A tryptophan on a helical face of the bAvd-like domain-containing protein from Bacteria candidate phyla marks this site, with tyrosines and charged residues around it. The binder is an 84-residue minibinder that meets it with two helices. All structures and outcomes here are computed, not measured.

Target sequence: MNNLDDMPLYISMYKLLKYLYLLVRNFRKEYKYTLGQTILECAWDVLDEIISANTVPNNEKSAIILSASASFDRLKSRLRMAHELKLIAHKQYAHIISQNEEIGKMLSGWYAWAQKQKSV

Starting binder: DDDDDDDDDDDDDLEILELMENALDLMLLLIKAAEDLARARRRSGSGGSSRRTSRSARTLEALWDAYLFHKKRFFDALRKRWAS

Here is the predicted structure of the unmutated complex.
Amino acid sequence: MNNLDDMPLYISMYKLLKYLYLLVRNFRKEYKYTLGQTILECAWDVLDEIISANTVPNNEKSAIILSASASFDRLKSRLRMAHELKLIAHKQYAHIISQNEEIGKMLSGWYAWAQKQKSV
Amino acid sequence: DDDDDDDDDDDDDLEILELMENALDLMLLLIKAAEDLARARRRSGSGGSSRRTSRSARTLEALWDAYLFHKKRFFDALRKRWAS
């Protein structure tokens, strides 16, 4: 079995994406195609960028990981908007916040590690 | 009757969830292919033009293209289902 440095991060983002789909499918119709779709797009962008970072040498990963973090920040902003619009209930949003904290820690740790790979 | 409409949403979700799960299968293959390419590059050093590195890069590229096409199919299905 090959160990991938980002496998827990990938699994966490995958689980979040599935959960977000289940929430977005229940948005009011006027928000599904707009805010809902962009939430799903941002989550997929994070996943795309995690995969892309794994396709390059370690000393080139930090820029792509930073891009993944930016996509994740956009996702978080859209989730906050959905909660403020009452599309996501308080209990659901609290669960999302917990997942986002775990993912954010993994992204930050991976970025810090990747920064050190530039100087090695 | 008041209760009739609940089942329609379930059928739509199954199709969308299947598209998501198919994309996931491709993503898992992509992770493996990315590791294979990284291993090939470590073996060959610089350049990335050895036969193993070239084969690994072509495999990753083909999987990436399939993944992006499948992701597009997912969003096309969403737009079709959610358009009003």
């Amino acid at each position: 079995m090959n160990n991938l440095d980002d496998m827990p991060l990938y699994i966490s983002m995958y689980k979040l994406l599935k959960y977000l789909y289940l929430l977005v499918r229940n948005f009011r119709k006027e928000y599904k195609y707009t805010l809902g779709q962009t939430i799903l797009e941002c989550a997929w962008d994070v996943l795309d960028e995690i995969i892309s970072a794994n396709t390059v040498p370690n000393n080139e990963k930090s820029a792509i990981i930073l891009s993944a973090s930016a996509s994740f920040d956009r996702l978080k902003s859209r989730l906050r908007m959905a909660h403020e619009l009452k599309l996501i209930a308080h209990k659901q949003y609290a669960h999302i916040i917990s997942q986002n904290e775990e993912i954010g820690k993994m992204l930050s740790g991976w970025y810090a590690w990747a920064q050190k790979q530039k100087s090695v | 009757d008041d209760d009739d409409d609940d089942d329609d949403d379930d059928d739509d979700d199954l199709e969308i969830l299947e598209l998501m799960e198919n994309a996931l299968d491709l993503m898992l293959l992509l992770i493996k292919a990315a590791e294979d390419l990284a291993r090939a590059r470590r073996r060959s050093g610089s350049g990335g033009s050895s036969r193993r590195t070239s084969r690994s890069a072509r495999t990753l590229e083909a999987l990436w293209d399939a993944y992006l096409f499948h992701k597009k199919r997912f969003f096309d299905a969403l737009r079709k289902r959610w358009a009003s």

Each variant is made from, and compared with, the parent sequence, the best binder so far. Mutated residues are always the binder's.

Variant 1 is p.Glu21Ile/p.Leu37Met/p.Phe74Met. Glu21 forms a salt bridge with target Lys18, Leu37 grazes target Thr55, and Phe74 rests on target Trp44. The variant comes out behind in the prediction. Both methionines keep the old contacts, but Ile21 has no partner, so the lost charge pair may contribute.

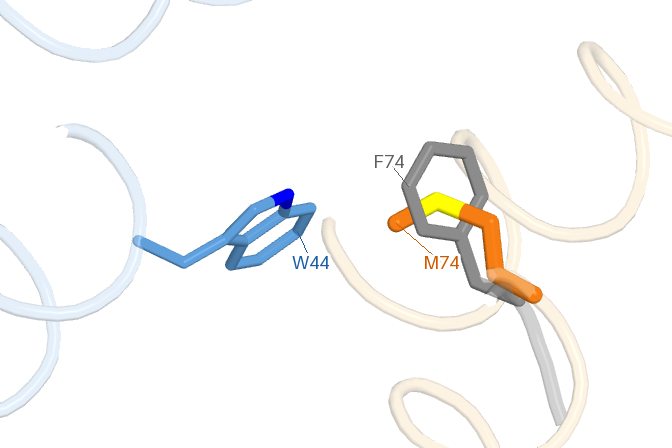
Binder p.Phe74Met beside target Trp44, with the old side chain gray, the new one orange and the target blue. In every panel, a dashed line is a polar contact in that particular model; the text follows the consensus of the predictions, so the two can differ.

Variant 2, p.Arg39Ile, replaces an arginine with no lasting target contact. The prediction is essentially unchanged. Ile39 also stays off the target, which probably explains the indifference.

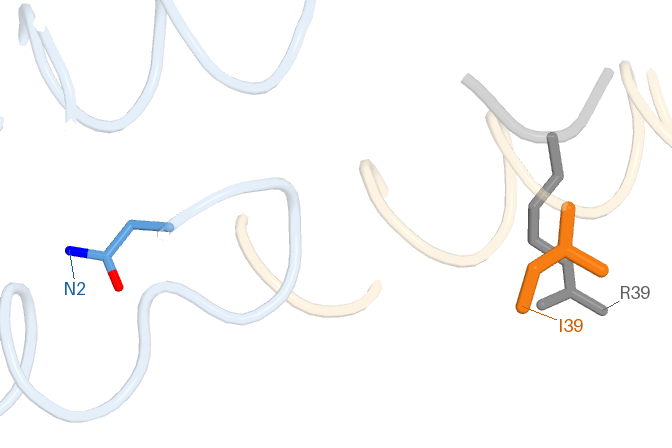
Binder p.Arg39Ile with target Asn2.

Variant 3 is p.Leu28Met/p.Ala34Leu. Leu28 has no steady partner, while Ala34 lies against target Asn54 and Thr55. It comes out level in the prediction and is not kept. Met28 reaches target Tyr10 and Leu34 keeps both neighbours, but contacts lost by binder Leu60 and Trp64 may offset the gains.

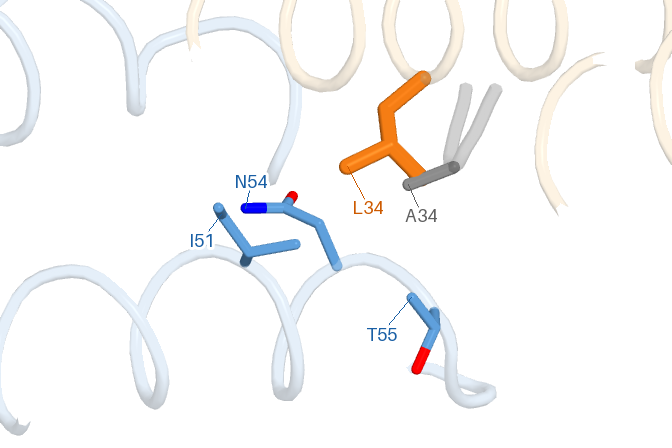
Binder p.Ala34Leu with target Ile51, Asn54 and Thr55.

Variant 4, p.Ile16Val/p.Glu21Tyr, alters residues that meet target Tyr21 and Lys18, respectively. Predicted stability hardly moves, and the parent sequence stays. Val16 keeps its contact, and the new tyrosine leans on target Lys18, perhaps compensating for the salt bridge.

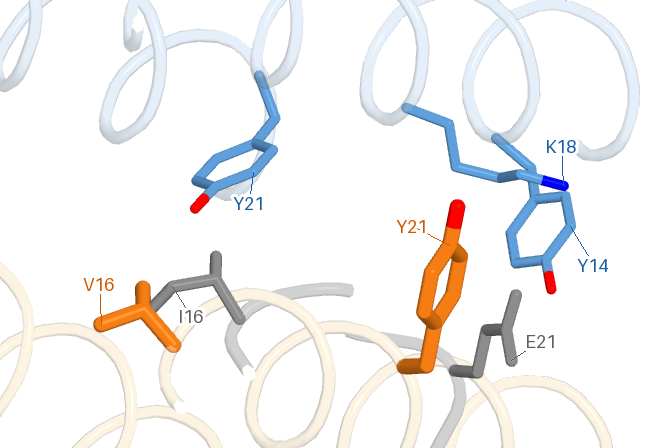
Binder p.Ile16Val/p.Glu21Tyr with target Tyr14, Lys18 and Tyr21.

Variant 5 is p.Ile16Arg/p.Met20Arg/p.Leu60Val. Ile16 and Met20 cover target Tyr21, Met20 also meets target Lys18, and Leu60 touches target Thr55. The mutations are predicted to destabilize the complex greatly. No reliable binding arrangement emerges; plausibly, two arginines are poorly tolerated near the target's positive Lys18 and Arg25.

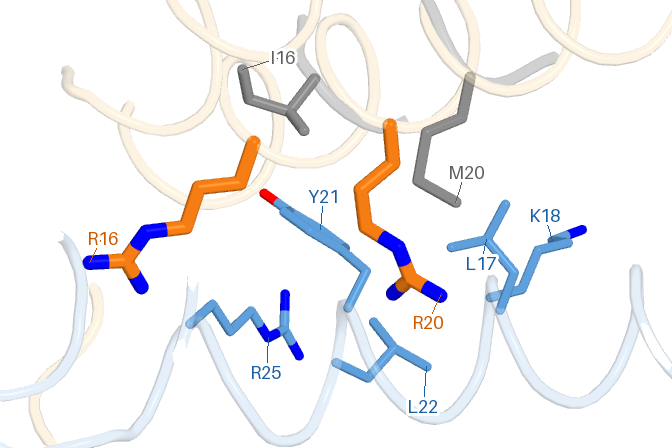
Binder p.Ile16Arg/p.Met20Arg, overlaid on the earlier pose, with target Lys18, Tyr21 and Arg25.

Variant 6 is p.Asp13Glu/p.Tyr67Arg/p.Lys71Glu. Asp13 hydrogen-bonds to target Tyr21 and pairs with target Arg25, while Tyr67 and Lys71 both engage target Trp44 and Asp48. The prediction puts it behind. Glu13 loses the salt bridge, Arg67 pairs with Asp48 but leaves Trp44, and Glu71 brings a negative charge beside Asp48, a likely source of repulsion.

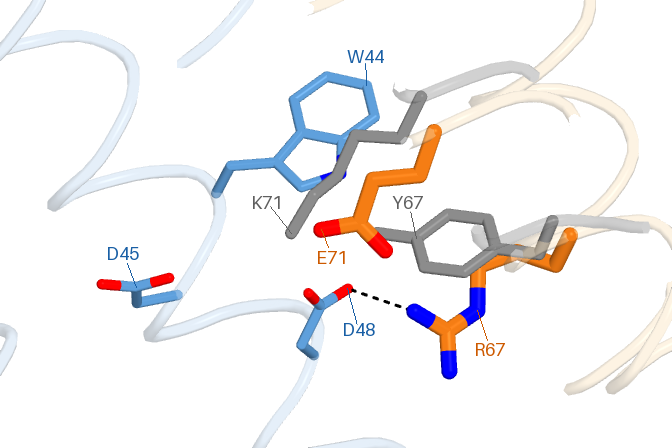
Binder p.Tyr67Arg/p.Lys71Glu with target Trp44, Asp45 and Asp48.

Variant 7 is p.Met27Ile/p.Arg39Ile/p.Tyr67Asn. Met27 sits among target Trp44, Leu47 and Ile51, Arg39 is free, and Tyr67 spans target Trp44 and Asp48. It comes out far behind in the prediction, with no trustworthy placement on the target. Since p.Arg39Ile alone is neutral, suspicion falls on the branched Ile27, the lost ring at 67, or both.

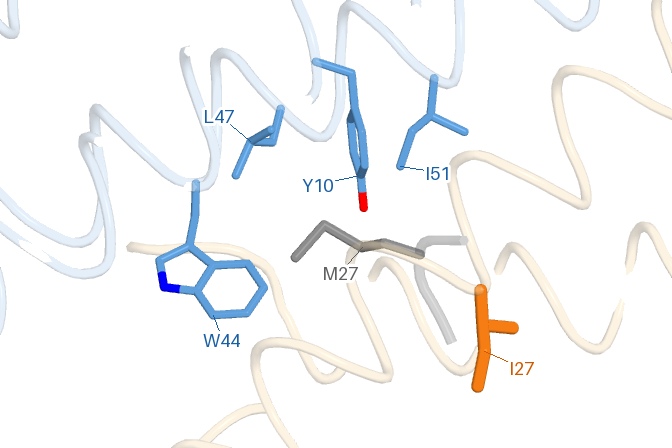
Binder p.Met27Ile, overlaid on the earlier pose, with target Tyr10, Trp44, Leu47 and Ile51.

Variant 8, p.Arg79Phe, changes a residue late in the second helix that lies against target Tyr33. It is predicted to stabilize the complex and becomes the parent sequence. Phe79 settles on target Gln37, while binder Trp82 picks up Tyr33. A neutral ring probably fits this edge of the site better than a flexible, charged chain.

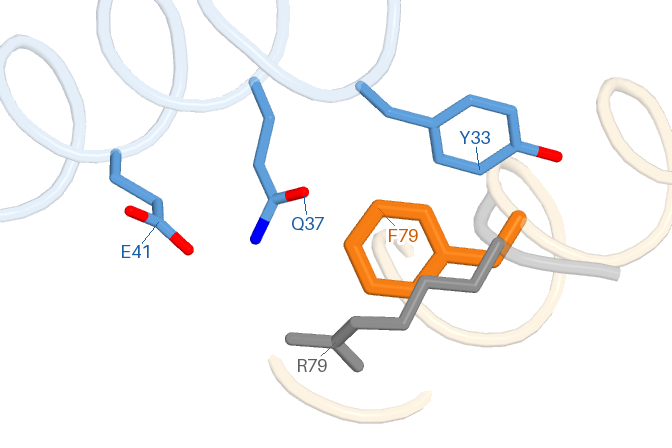
Binder p.Arg79Phe with target Tyr33, Gln37 and Glu41.

Variant 9 is p.Asp25Asn/p.Leu60Ile. Asp25 has no regular partner, and Leu60 touches target Thr55. The pair comes out ahead in the prediction and is carried forward. Neither new residue holds a target contact. Binder Glu21 gains a backbone hydrogen bond with target Tyr14, but the contacts offer no clear explanation.

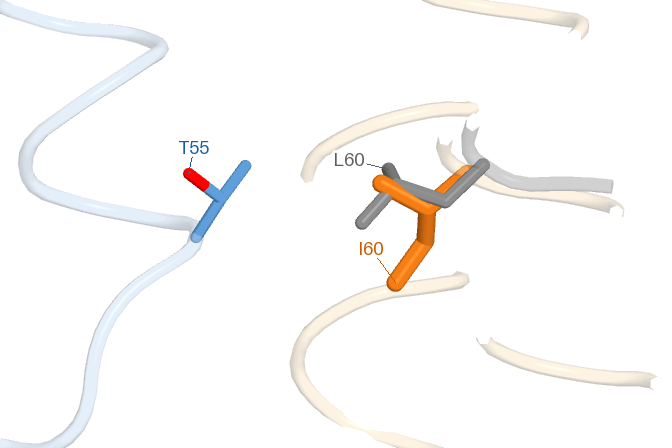
Binder p.Leu60Ile with target Thr55.

Variant 10 is p.Leu28Gly/p.His70Tyr/p.Phe75Trp. Leu28 now rests on target Tyr10, His70 is unengaged, and Phe75 covers target Leu40, Glu41 and Trp44. The set is predicted to stabilize the complex, and all three mutations join the parent sequence. Gly28 only brushes Tyr10, Tyr70 remains free, and Trp75 adds target Gln37 to the old contacts. The broader ring is a plausible cause, though it is not tested alone.

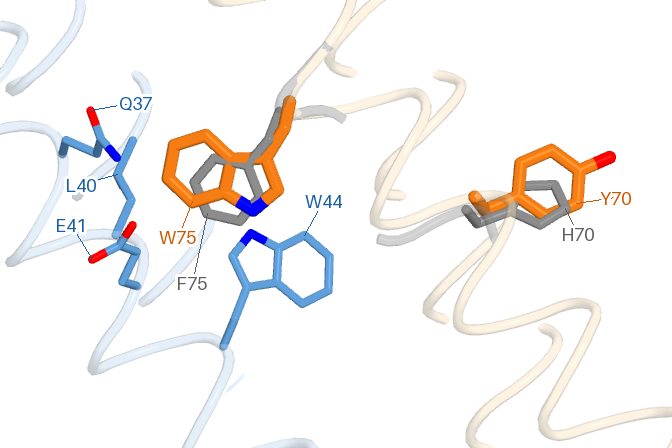
Binder p.His70Tyr/p.Phe75Trp with target Gln37, Leu40, Glu41 and Trp44.

Variant 11 is p.Asp13Glu/p.Leu14Arg. Asp13 bonds to target Tyr21 and Arg25, whereas Leu14 has no lasting contact. This one falls behind in the prediction. Glu13 keeps both partners and Arg14 finds none, but binder Leu17 loses target Lys18 and binder Met20 loses target Tyr14, suggesting a shift of the first helix.

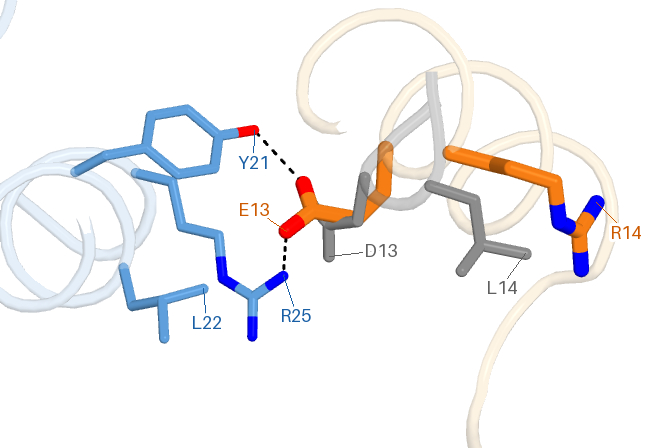
Binder p.Asp13Glu/p.Leu14Arg with target Tyr21, Leu22 and Arg25.

Variant 12 is p.Tyr67Phe/p.Phe74Met/p.Leu78Trp. Tyr67 contacts target Trp44 and Ile51 and hydrogen-bonds to target Asp48. Phe74 meets target Tyr21, Leu40 and Trp44, and Leu78 skims the first two. A large destabilization is predicted. Phe67 and Met74 retain only Trp44, while Trp78 reaches target Tyr21, Val24 and Leu40. The added bulk apparently cannot make up for the lost hydroxyl and ring, and may itself crowd the interface.

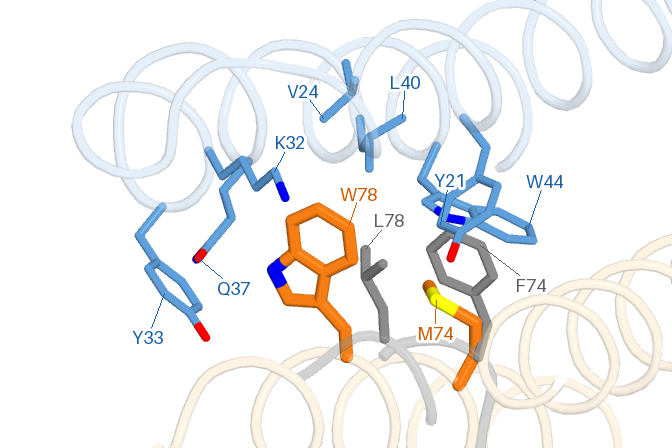
Binder p.Phe74Met/p.Leu78Trp with target Tyr21, Val24, Leu40 and Trp44.

Variant 13 is p.Asp13Glu alone, lengthening the acid that holds target Tyr21 and Arg25. It comes out behind in the prediction. Both polar bonds survive, yet binder Leu17 and Met20 lose the same contacts as in variant 11. The extra methylene may preserve those bonds at the expense of neighbouring packing.

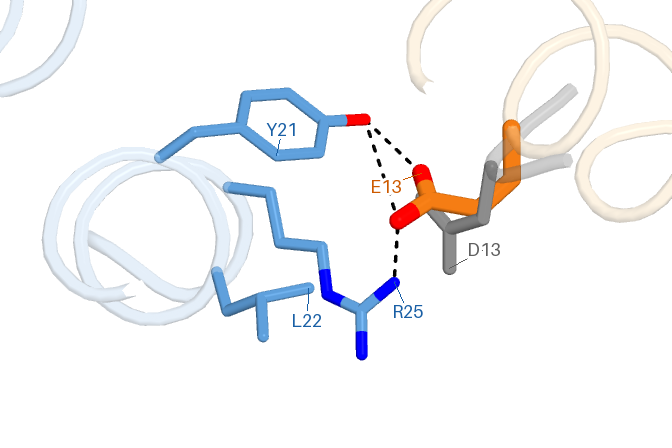
Binder p.Asp13Glu with target Tyr21, Leu22 and Arg25.

Variant 14 is p.Met20Leu/p.Trp75Ser. Met20 lies among target Tyr14, Leu17, Lys18 and Tyr21, and Trp75 covers target Gln37, Leu40, Glu41 and Trp44. The prediction places it far behind. Leu20 trades Tyr14 for Trp44, while Ser75 loses the whole patch, probably the heavier cost.

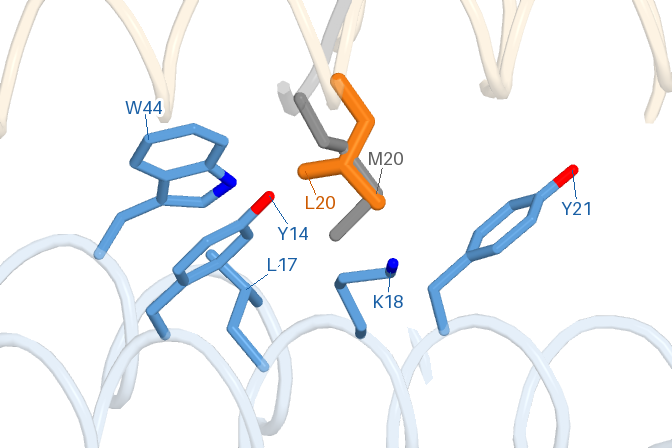
Binder p.Met20Leu with target Tyr14, Leu17, Lys18, Tyr21 and Trp44.

Variant 15, p.Met27Ala, trims a side chain touching target Tyr10, Leu47 and Ile51. It is about even in the prediction and is not adopted. Ala27 still meets Leu47 and Ile51, and binder Met20 gains target Trp44, so length at position 27 seems dispensable.

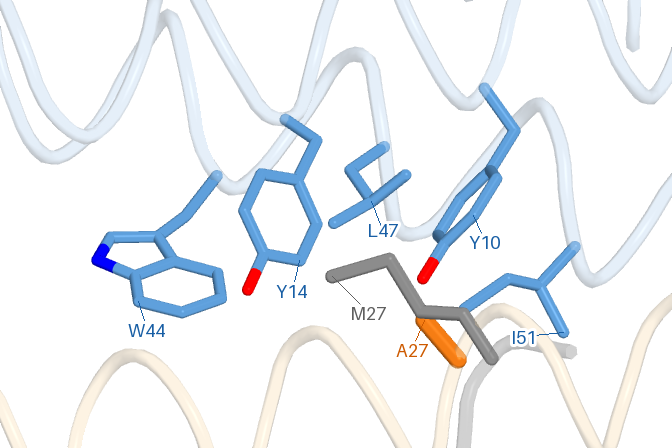
Binder p.Met27Ala with target Tyr10, Leu47 and Ile51.

Variant 16, p.Trp75Thr, replaces only the ring spanning target Gln37, Leu40, Glu41 and Trp44. It is predicted to destabilize the complex severely. Thr75 holds none of these contacts. Like serine, it is presumably too small to cover a surface that phenylalanine and tryptophan both reach.

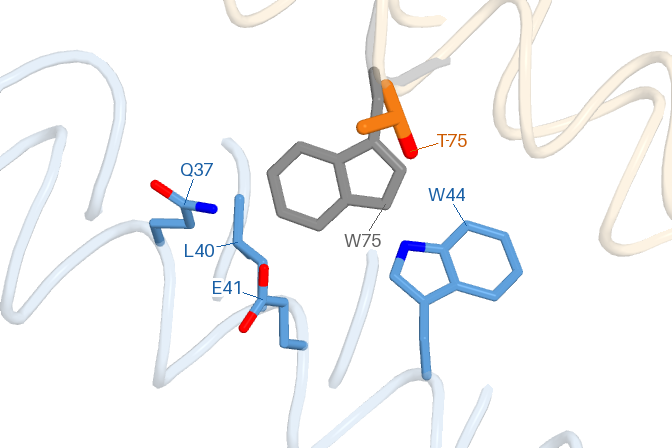
Binder p.Trp75Thr with target Gln37, Leu40, Glu41 and Trp44.

Variant 17 is p.Asp7Ala/p.Asp13Glu/p.Ile31Leu. Asp7 is unengaged, Asp13 holds target Tyr21 and Arg25, and Ile31 meets target Tyr10 and Asn54. The trio comes out behind in the prediction. Ala7 stays free, Glu13 keeps its partners, and Leu31 adds target Ile51. Given variant 13, the glutamate could account for the setback.

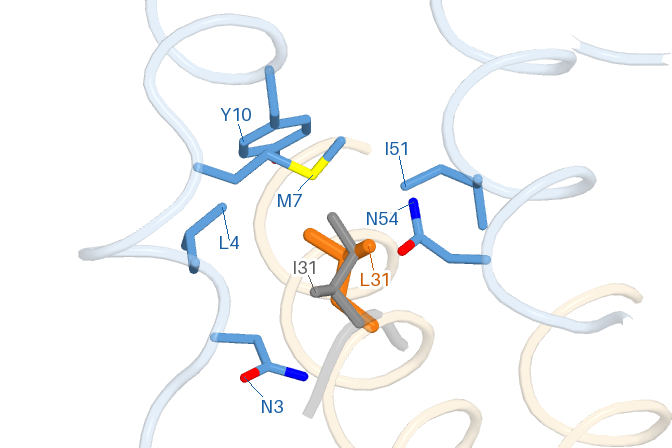
Binder p.Ile31Leu with target Tyr10, Ile51 and Asn54.

Variant 18 is p.Glu21Phe/p.Tyr67Gln. Glu21 hydrogen-bonds to target Tyr14, and Tyr67 engages target Trp44, Asp48 and Ile51. In the prediction it lands far behind. Phe21 lies against Tyr14 without the bond, and Gln67 scarcely reaches Asp48. Losing the tyrosine likely matters, as every variant replacing it falls behind, although always with other mutations present.

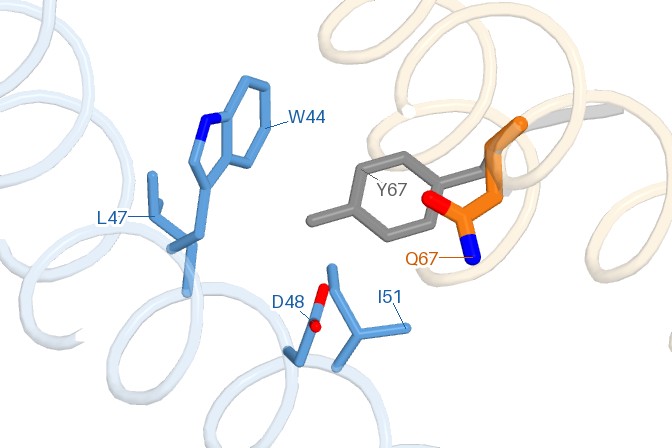
Binder p.Tyr67Gln with target Trp44, Leu47, Asp48 and Ile51.

The best design is variant 10, which carries p.Asp25Asn/p.Leu28Gly/p.Leu60Ile/p.His70Tyr/p.Phe75Trp/p.Arg79Phe. It comes out far ahead of the starting binder in the prediction, with a confidently modelled interface.

Final binder: DDDDDDDDDDDDDLEILELMENALNLMGLLIKAAEDLARARRRSGSGGSSRRTSRSARTIEALWDAYLFYKKRFWDALFKRWAS

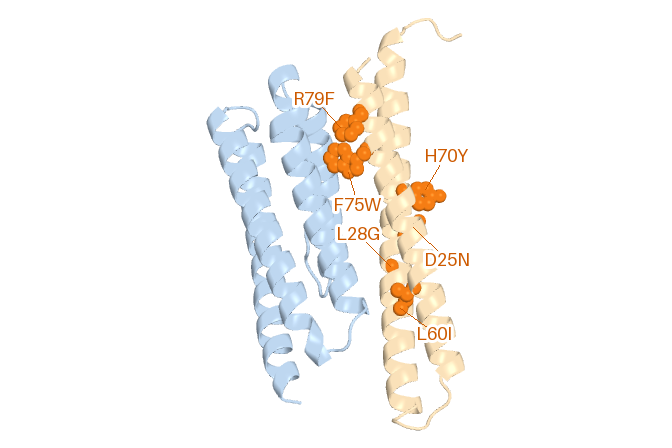
The final complex, with the target pale blue, the binder pale orange and side chains that differ from the start as orange spheres.

The predictions favor an aromatic face on the binder's second helix. The clearest cases are a large ring at 75, tryptophan in the best design, over target Gln37, Leu40, Glu41 and Trp44, and phenylalanine at 79 against Gln37. Binder Tyr67 and Lys71 each combine packing against target Trp44 with a polar bond to target Asp48, and binder Phe74 adds hydrophobic cover, though evidence for these three comes from combined mutations. Binder Trp82, never varied, closes the interface at target Val24, Lys32 and Tyr33.

On the first helix, the predictions favor a short acid at 13 for target Tyr21 and Arg25, followed by nonpolar side chains at 16, 17, 20, 24, 27 and 31, with alanine sufficient at 27. They disfavor glutamate at 13 and small polar residues at 75. With less certainty, they also disfavor replacing binder Tyr67, placing an acid beside target Asp48, and putting arginines at 16 and 20 near the target's positive charges.